# Substitutions in a minibinder against a MoaD-related domain

The target is a molybdopterin cofactor biosynthesis MoaD-related C-terminal domain-containing protein from the Terrabacteria group.

Target sequence: MIPWQIEHRADGSPHVPIELRSVPLWLAESYLVKIGGDVIEKERLVRGDGWQARLTPGEPVHLGSLRIGRHYLDISGENEAVLEEVMSRLGIMLMRGGG

Starting minibinder, 94 residues: GVAELFRDLGAAARRLIARFRAEGETLAAIERLKSEAIAVVDRTEARLLAQVSGGQRLRSLMAFYGRTPVYYNQIESLSQAVRARERRRRGLRQ

Computed backbone of the complex, before any changes:
Amino acid sequence: MIPWQIEHRADGSPHVPIELRSVPLWLAESYLVKIGGDVIEKERLVRGDGWQARLTPGEPVHLGSLRIGRHYLDISGENEAVLEEVMSRLGIMLMRGGG
Amino acid sequence: GVAELFRDLGAAARRLIARFRAEGETLAAIERLKSEAIAVVDRTEARLLAQVSGGQRLRSLMAFYGRTPVYYNQIESLSQAVRARERRRRGLRQ
């Protein structure tokens, strides 16, 4: 559905960068709360057990005559297993565009 | 059945948007609309899952999730309009 891949920062810590299309920040936040996150900063930062998700507003994408909203979601985790569990739950909720 | 749930979702969405407009289309009203919309969708999903079983669950969820983007994107469009009006109002006070 939504492509995702665990990447590693320079210090070795794992994270998953995700580009959200047609998913408003408030909706992405609600999904993060549903998987156990607490809102630290409205529509910007959500923190869960062993993970943290940062939301960043982006610029619209133009596909021909269509304007599609674009935002960024970056999930950091204490290890890859935590991130895989987060994505197994979050990926289902992000299916809204992947039909 | 499932068709009834989709009709109920549409009717609930219209009522929520009408209330948002009656409240004056403010920043506070749009936040309530977002919260209520999420709740309506969540309840409708739960009712869908209670009515379908086995091999129909995934297909029904896919159909449901195919419908909800229109609803959420309409609300986001309203949200952006509210924010734009508020920015113009603040700018005009200078």

The starting binder meets the target through its second and third helices. Binder Lys34, Ile38, Tyr72, Ile75 and Glu76 gather around Trp26, which lies in a target helix, while binder Met62 rests against Met95 in a target loop. Salt bridges join binder Glu31, Lys34 and Asp42 to target Lys42, Glu43 and Lys34, respectively. Note that each chain has its own Lys34.

All structures and effects here are computed rather than measured, with each outcome drawn from a comparison of predicted interfaces. Every substitution is made in the binder. Each variant is built on the current lead, the best design so far, and replaces it only by ranking higher.

## Glu31Asp and Ile38Met

Both positions lie in helix 2, where Glu31 pairs with target Lys42 and Ile38 lies against target Trp26. Introduce Glu31Asp with Ile38Met and the result is a decline in predicted binding.

Met38 touches target Trp26 and Ser30, but Asp31 has no stable partner, and the bridge from binder Lys34 to target Glu43 also disappears. Aspartate may be too short to reach the target lysine, although the two substitutions cannot be judged separately.

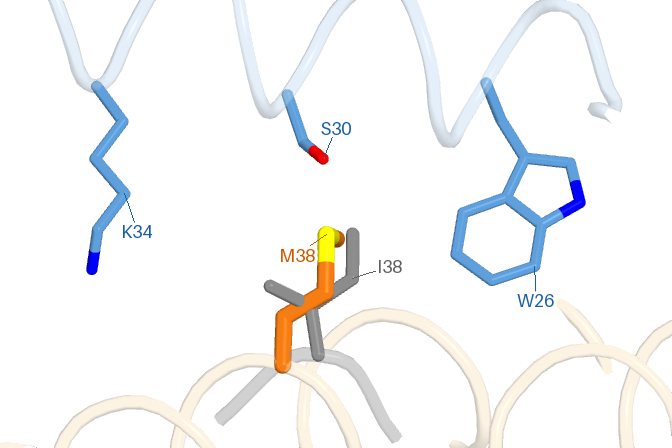
Ile38Met, with the old side chain in gray, the new one in orange, and target Trp26, Ser30 and Lys34 in blue. The close-ups each come from a single predicted structure, whose polar contacts are dashed; some don't hold up in repeat predictions, and the text doesn't count them.

## Met62Ser

Met62, in helix 3, rests on target Met95. With serine in its place, predicted binding is essentially unaffected, and the lead stands. Ser62 still touches the same methionine, which suggests that this contact does not require a long hydrophobic side chain.

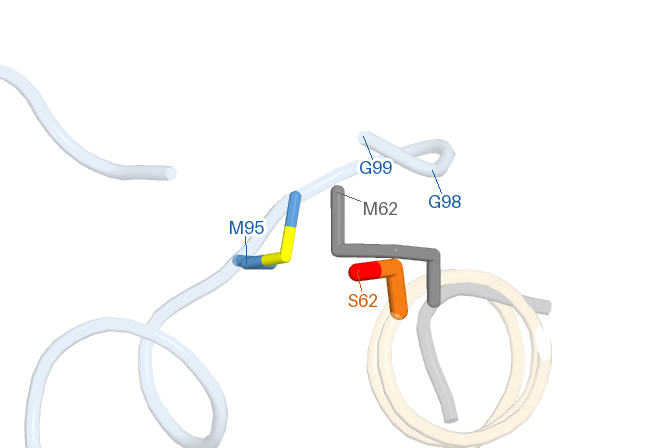
Met62Ser near target Met95, Gly98 and Gly99, with the old binder superimposed on the new pose.

## Lys34Glu

Binder Lys34 lies along target Trp26 and forms a salt bridge with target Glu43. The Lys34Glu variant is predicted to bind less strongly.

Glu34 keeps the tryptophan contact and adds a hydrogen bond to it, while binder Thr68 gains one to the backbone of target Arg96. However, the new carboxylate sits close to target Glu43, and exchanging attraction for repulsion probably outweighs both additions.

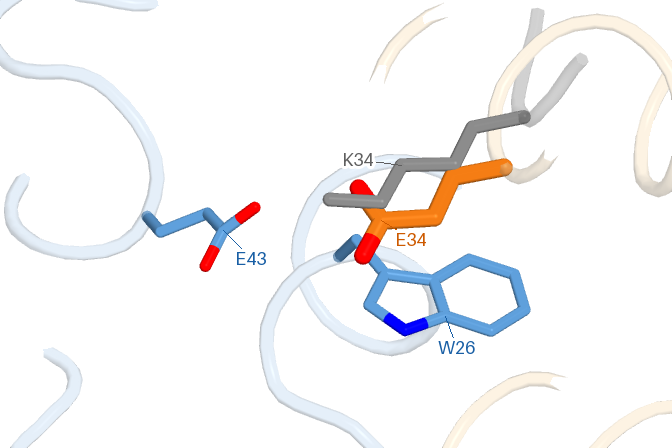
Lys34Glu beside target Trp26 and Glu43.

## Lys34Leu and Ile38Val

Binder Lys34 and Ile38 both flank target Trp26, and the lysine also pairs with target Glu43. Computed affinity following Lys34Leu and Ile38Val turns out lower.

Both new residues touch the tryptophan, and Val38 reaches target Ser30. The binder shifts, bringing its Glu45 to target Lys34 and its Tyr65 to target Tyr31. Leucine cannot form a salt bridge and valine offers less surface to bury, so either could contribute to the decline.

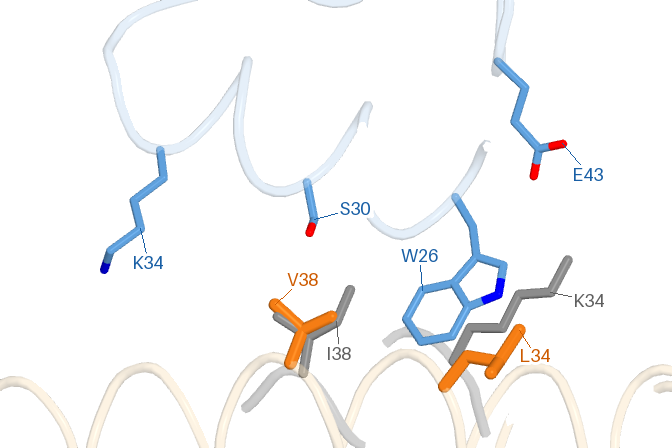
Lys34Leu and Ile38Val with target Trp26, Ser30, Lys34 and Glu43.

## Ala37Phe and Thr68Val

Neither Ala37 in helix 2 nor Thr68 in helix 3 makes a consistent target contact. The predicted outcome of Ala37Phe with Thr68Val is a gain in binding, and this variant becomes the current lead.

Phe37 lies against target Trp26, while Val68 grazes target Tyr31. The binder repositions: its Glu45 pairs with target Lys34, its Tyr65 meets target Tyr31, and its Tyr72 hydrogen-bonds to the backbone of target Ser22. The bridge to target Glu43 is lost. Added nonpolar surface and the new pose plausibly explain the gain, but the credit belongs to the pair.

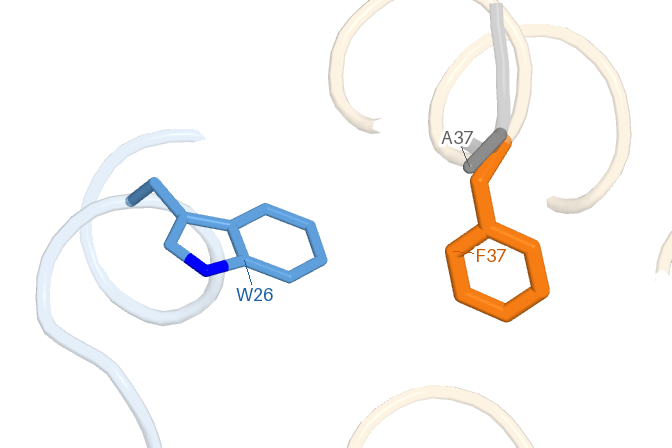
Ala37Phe beside target Trp26.

## Glu36Asp

Glu36, in helix 2, has no regular partner on the target. The modelled effect of Glu36Asp on binding, judged against the current lead, is a reduction.

Asp36 has no partner either, yet binder Phe37 leaves target Trp26 and binder Tyr72 loses its hold on target Ser22. Aspartate favors helices less than glutamate does, so it may act indirectly by disturbing helix 2.

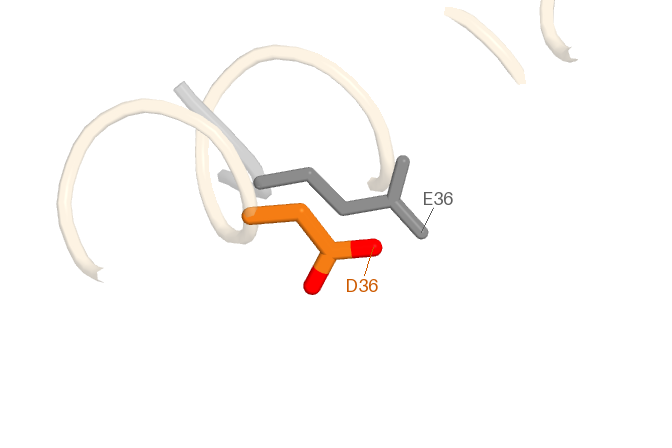
Glu36Asp, with no target residue near enough to draw.

## Thr44Tyr

Thr44 is another helix 2 residue without a persistent target contact. Introduce Thr44Tyr and predicted binding improves, so the substitution joins Ala37Phe and Thr68Val in the current lead. Tyr44 makes no lasting contact either, and the interface contacts do not explain the gain.

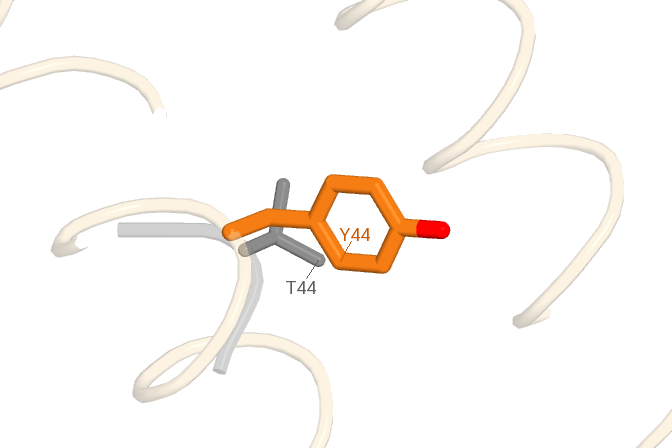
Thr44Tyr, with no target residue within drawing range.

## Pro69Asn and Glu76Gln

In helix 3, Pro69 touches target Gly97, while Glu76 rests on target Pro24 and hydrogen-bonds to target Trp26. With Pro69Asn and Glu76Gln together, predicted binding suffers severely.

Gln76 preserves the glutamate's contacts. Asn69 hydrogen-bonds to target Tyr31, Arg96 and the Met95 backbone, and binder Asn73 also bonds to that arginine. Meanwhile, binder Phe37 and Tyr65 part from target Trp26 and Ile92, respectively. Polar groups must shed water to pair up, so the new bonds may be poor compensation for the lost packing.

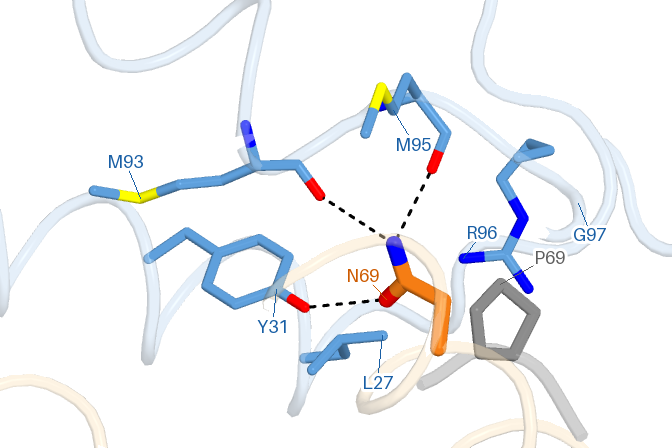
Pro69Asn among target Tyr31, Met95, Arg96 and Gly97.

## Leu61Ile and Ile75Thr

Leu61 only brushes target Ile92, whereas Ile75, farther along helix 3, sits against target Trp26. The Leu61Ile and Ile75Thr variant is expected to bind far less strongly.

Both replacements keep those contacts, but binder Leu58 separates from target Ile92. A smaller, more polar neighbor may suit the tryptophan poorly, or the β-branched Ile61 may disturb the helix. This variant cannot distinguish the two.

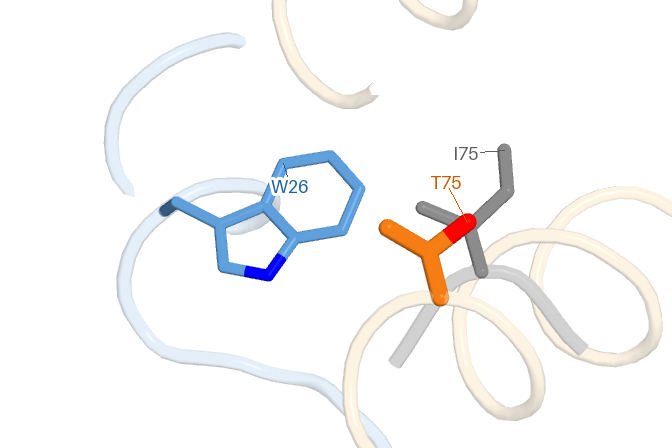
Ile75Thr beside target Trp26.

## Ile38Met and Tyr72Met

Ile38 contacts target Trp26 and Ser30. Tyr72 spreads from helix 3 across target Ser22, Val23, Pro24, Trp26 and Leu27, hydrogen-bonding to the serine's backbone. Computed affinity with methionine at both positions turns out much lower.

Met38 extends to target Leu27 and Tyr31, but Met72 keeps only target Pro24 and Leu27. The lost contacts at position 72 and the cost of ordering two flexible side chains may both matter.

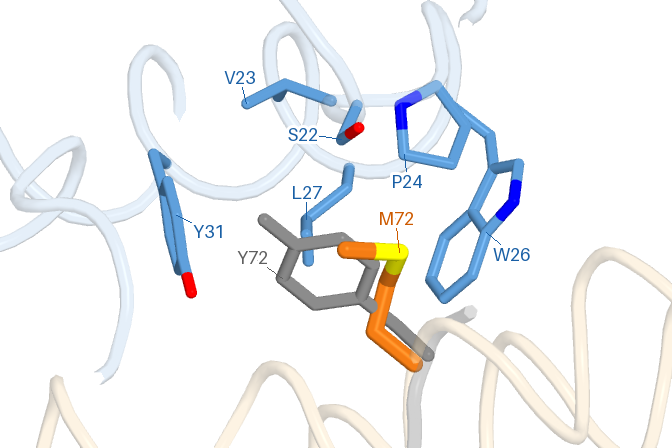
Tyr72Met with target Ser22, Pro24, Trp26 and Leu27.

## Leu61Trp

Leu61 makes only glancing contact with target Ile92. The predicted outcome of Leu61Trp is a loss of binding.

Trp61 lies against target Arg89 and Ile92. Binder Met62 also reaches that isoleucine, while binder Leu58 loses it. The bulky indole seems to rearrange the local packing without improving its fit.

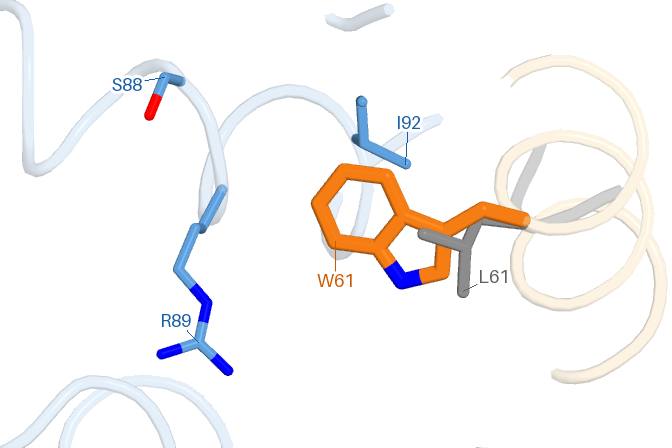
Leu61Trp near target Ser88, Arg89 and Ile92.

## Tyr72Ile

Tyr72 spans the target from the Ser22 loop to Trp26 and Leu27. The modelled effect of Tyr72Ile on binding, relative to the current lead, is a large reduction.

Ile72 touches only target Pro24 and Leu27. The hydrogen bond to target Ser22 goes unreplaced, and target Trp26 loses contact with binder positions 72 and 37. Isoleucine's branch near the backbone may keep the helix from seating well.

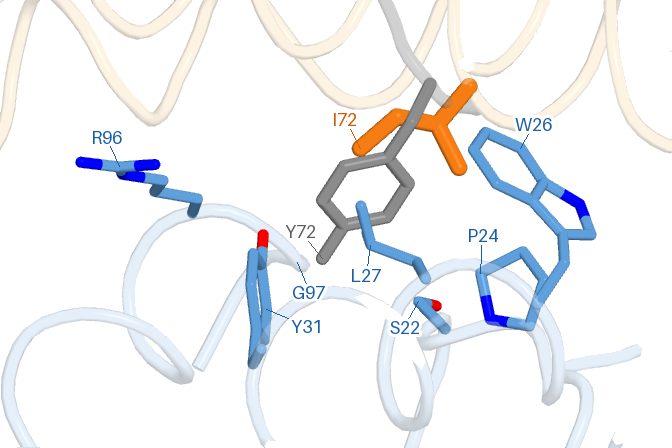
Tyr72Ile with target Ser22, Pro24, Trp26 and Leu27.

## Ile38Arg and Glu45Asp

Ile38 sits against target Trp26 and Ser30, and Glu45, also in helix 2, pairs with target Lys34. Introduce Ile38Arg with Glu45Asp and predicted binding falls steeply.

The model gives no reliable placement for this binder, so new contacts cannot be assigned. A positive charge in a largely nonpolar patch near target Lys34 could be costly, as could shortening that lysine's acidic partner.

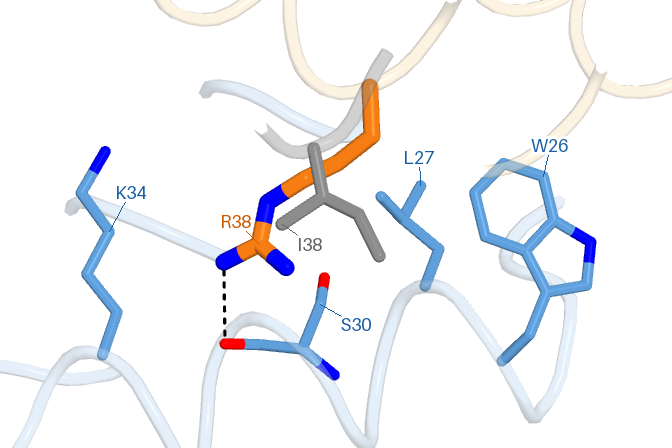
Ile38Arg with target Trp26, Leu27, Ser30 and Lys34.

## Met62Phe and Glu76Tyr

Met62 touches target Met95, while Glu76 contacts target Pro24 and hydrogen-bonds to target Trp26. With Met62Phe and Glu76Tyr, predicted binding suffers greatly.

The arrangement of the complex is again too uncertain to interpret. Either aromatic ring might crowd the contact face of helix 3, but that remains conjecture.

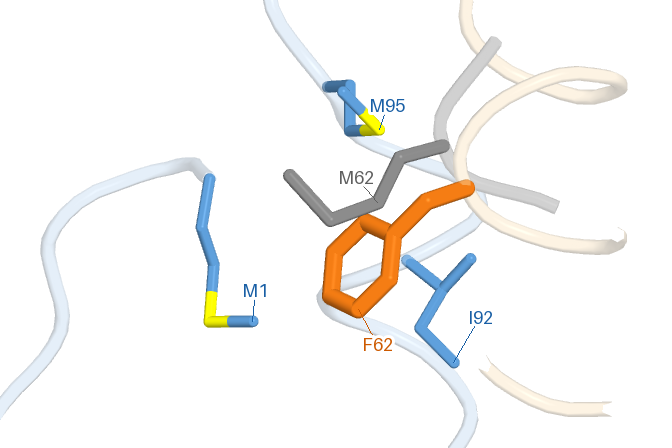
Met62Phe with target Met1, Ile92 and Met95.

## Tyr72Ala

Tyr72 hydrogen-bonds to the backbone of target Ser22 and covers the patch around target Pro24, Trp26 and Leu27. The Tyr72Ala variant is predicted to bind more strongly and becomes the current lead.

Despite its size, Ala72 still touches all three residues of that patch. Binder Val68 now reaches target Leu27, and binder Asn73 takes over the bond to target Ser22. A small, helix-favoring residue probably lets its neighbors settle against the target, a compensation seen with neither methionine nor isoleucine. A side chain with many contacts is therefore not necessarily the best occupant of its position.

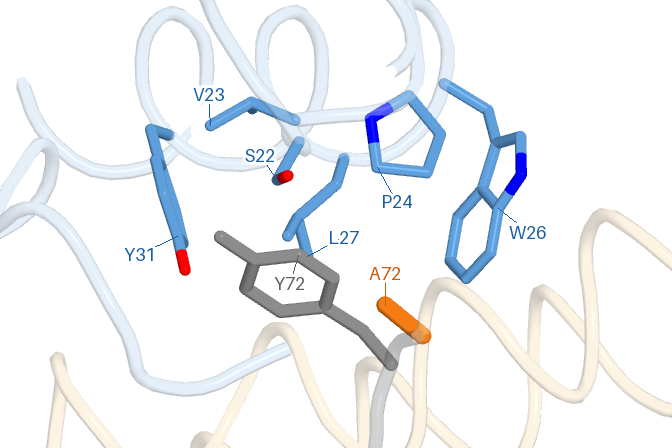
Tyr72Ala with target Ser22, Pro24, Trp26 and Leu27.

## Asp42Tyr and Gly66Trp

Asp42 in helix 2 pairs with target Lys34, and Gly66 in helix 3 shares a backbone hydrogen bond with target Gly98. Computed affinity following Asp42Tyr and Gly66Trp turns out about the same, so neither is kept.

Tyr42 hydrogen-bonds to target Ser30 and lies against target Lys34, while Trp66 meets target Met95. These gains may offset the loss of both original interactions and of the contact between binder Ala72 and target Leu27.

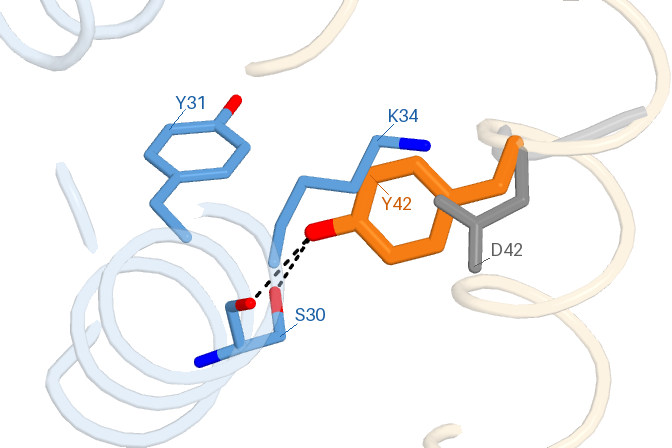
Asp42Tyr near target Ser30, Tyr31 and Lys34.

## Glu76Gln

Glu76 rests on target Pro24 and hydrogen-bonds to target Trp26. The predicted effect of Glu76Gln on binding is neutral, and the current lead retains glutamate.

Gln76 makes the same contacts, so the charge appears dispensable. This points to Pro69Asn as the likelier cause of the earlier paired decline, although that variant still carried Tyr72.

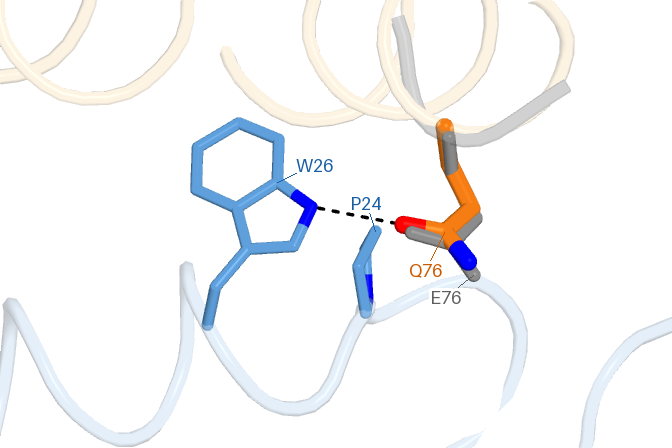
Glu76Gln beside target Pro24 and Trp26.

## Ile38Phe and Pro69Gln

Ile38 contacts target Trp26 and Ser30, while Pro69 now just skims target Ser22. Introduce Ile38Phe with Pro69Gln and there is no real shift in predicted binding, leaving the lead in place.

Phe38 gives up the tryptophan and lies across target Leu27, Ser30, Tyr31 and Lys34, and Gln69 settles against target Ser22. Binder Tyr65, Val68 and Ala72 lose target Ile92, Leu27 and Pro24, respectively. Packing appears to be redistributed with little net benefit.

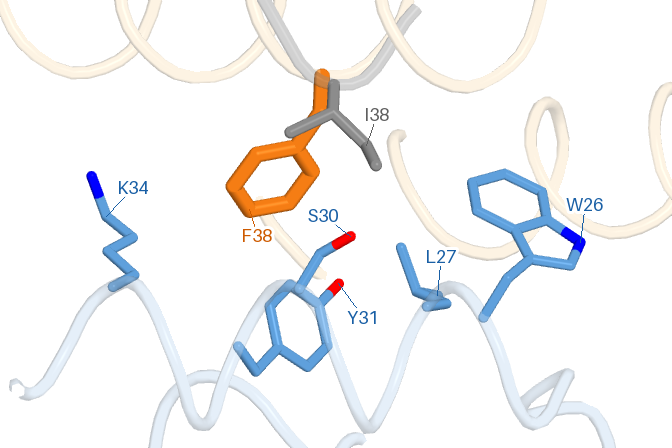
Ile38Phe with target Trp26, Leu27, Ser30, Tyr31 and Lys34.

## Phe37Tyr and Asp42Glu

Phe37 lies against target Trp26, and Asp42 bridges to target Lys34. With Phe37Tyr and Asp42Glu, modelled binding is largely unaffected, and the lead is unchanged.

Tyr37 preserves the ring contact, Glu42 finds no stable partner, and binder Ala72 loses target Leu27. The bridge from position 42 may be expendable because binder Glu45 engages the same lysine.

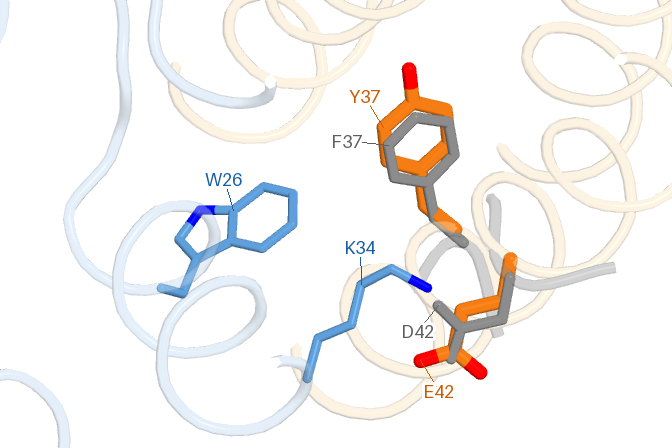
Phe37Tyr and Asp42Glu with target Trp26 and Lys34.

## The resulting design

The best design carries Ala37Phe, Thr44Tyr, Thr68Val and Tyr72Ala. It is predicted to bind far better than the starting binder, and its interface is modelled with confidence.

Final sequence: GVAELFRDLGAAARRLIARFRAEGETLAAIERLKSEFIAVVDRYEARLLAQVSGGQRLRSLMAFYGRVPVYANQIESLSQAVRARERRRRGLRQ

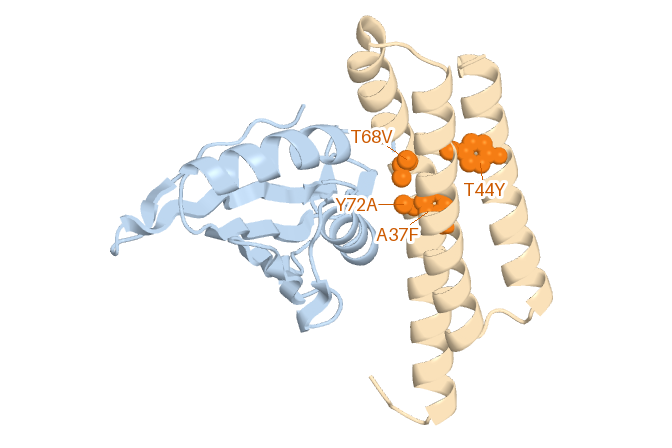
The final complex, with the target in pale blue, the binder in pale orange and the substituted side chains as orange spheres.

## What this target wants from a binder

The predictions favor a largely nonpolar enclosure for target Trp26, built from an aromatic ring at binder position 37, isoleucines at 38 and 75, and the long side chain of Lys34. Either glutamate or glutamine at 76 supplies a hydrogen bond to the tryptophan. At 72 they favor alanine, which appears to let binder Val68 reach target Leu27 and binder Asn73 reach the target Ser22 backbone.

Beside this center, the favored design sets binder Leu58 and Tyr65 against the hydrophobic patch around target Ile92, with Gly66 bonded to the target Gly98 backbone. Position 62 accepts methionine or serine. Acidic residues at binder positions 31, 42 and 45 face target lysines, although the bridge from 42 seems optional. Tyrosine is preferred at 44 for reasons the contacts do not reveal.

The predictions disfavor glutamate at binder position 34, near target Glu43, as well as aspartate at 36, tryptophan at 61 and isoleucine at 72. Arg38, Asn69 and Thr75 are among the other suspects, though each appears only in a pair. Overall, the predictions favor preserving the packing around target Trp26 and Ile92 over adding hydrogen bonds or bulk at its expense.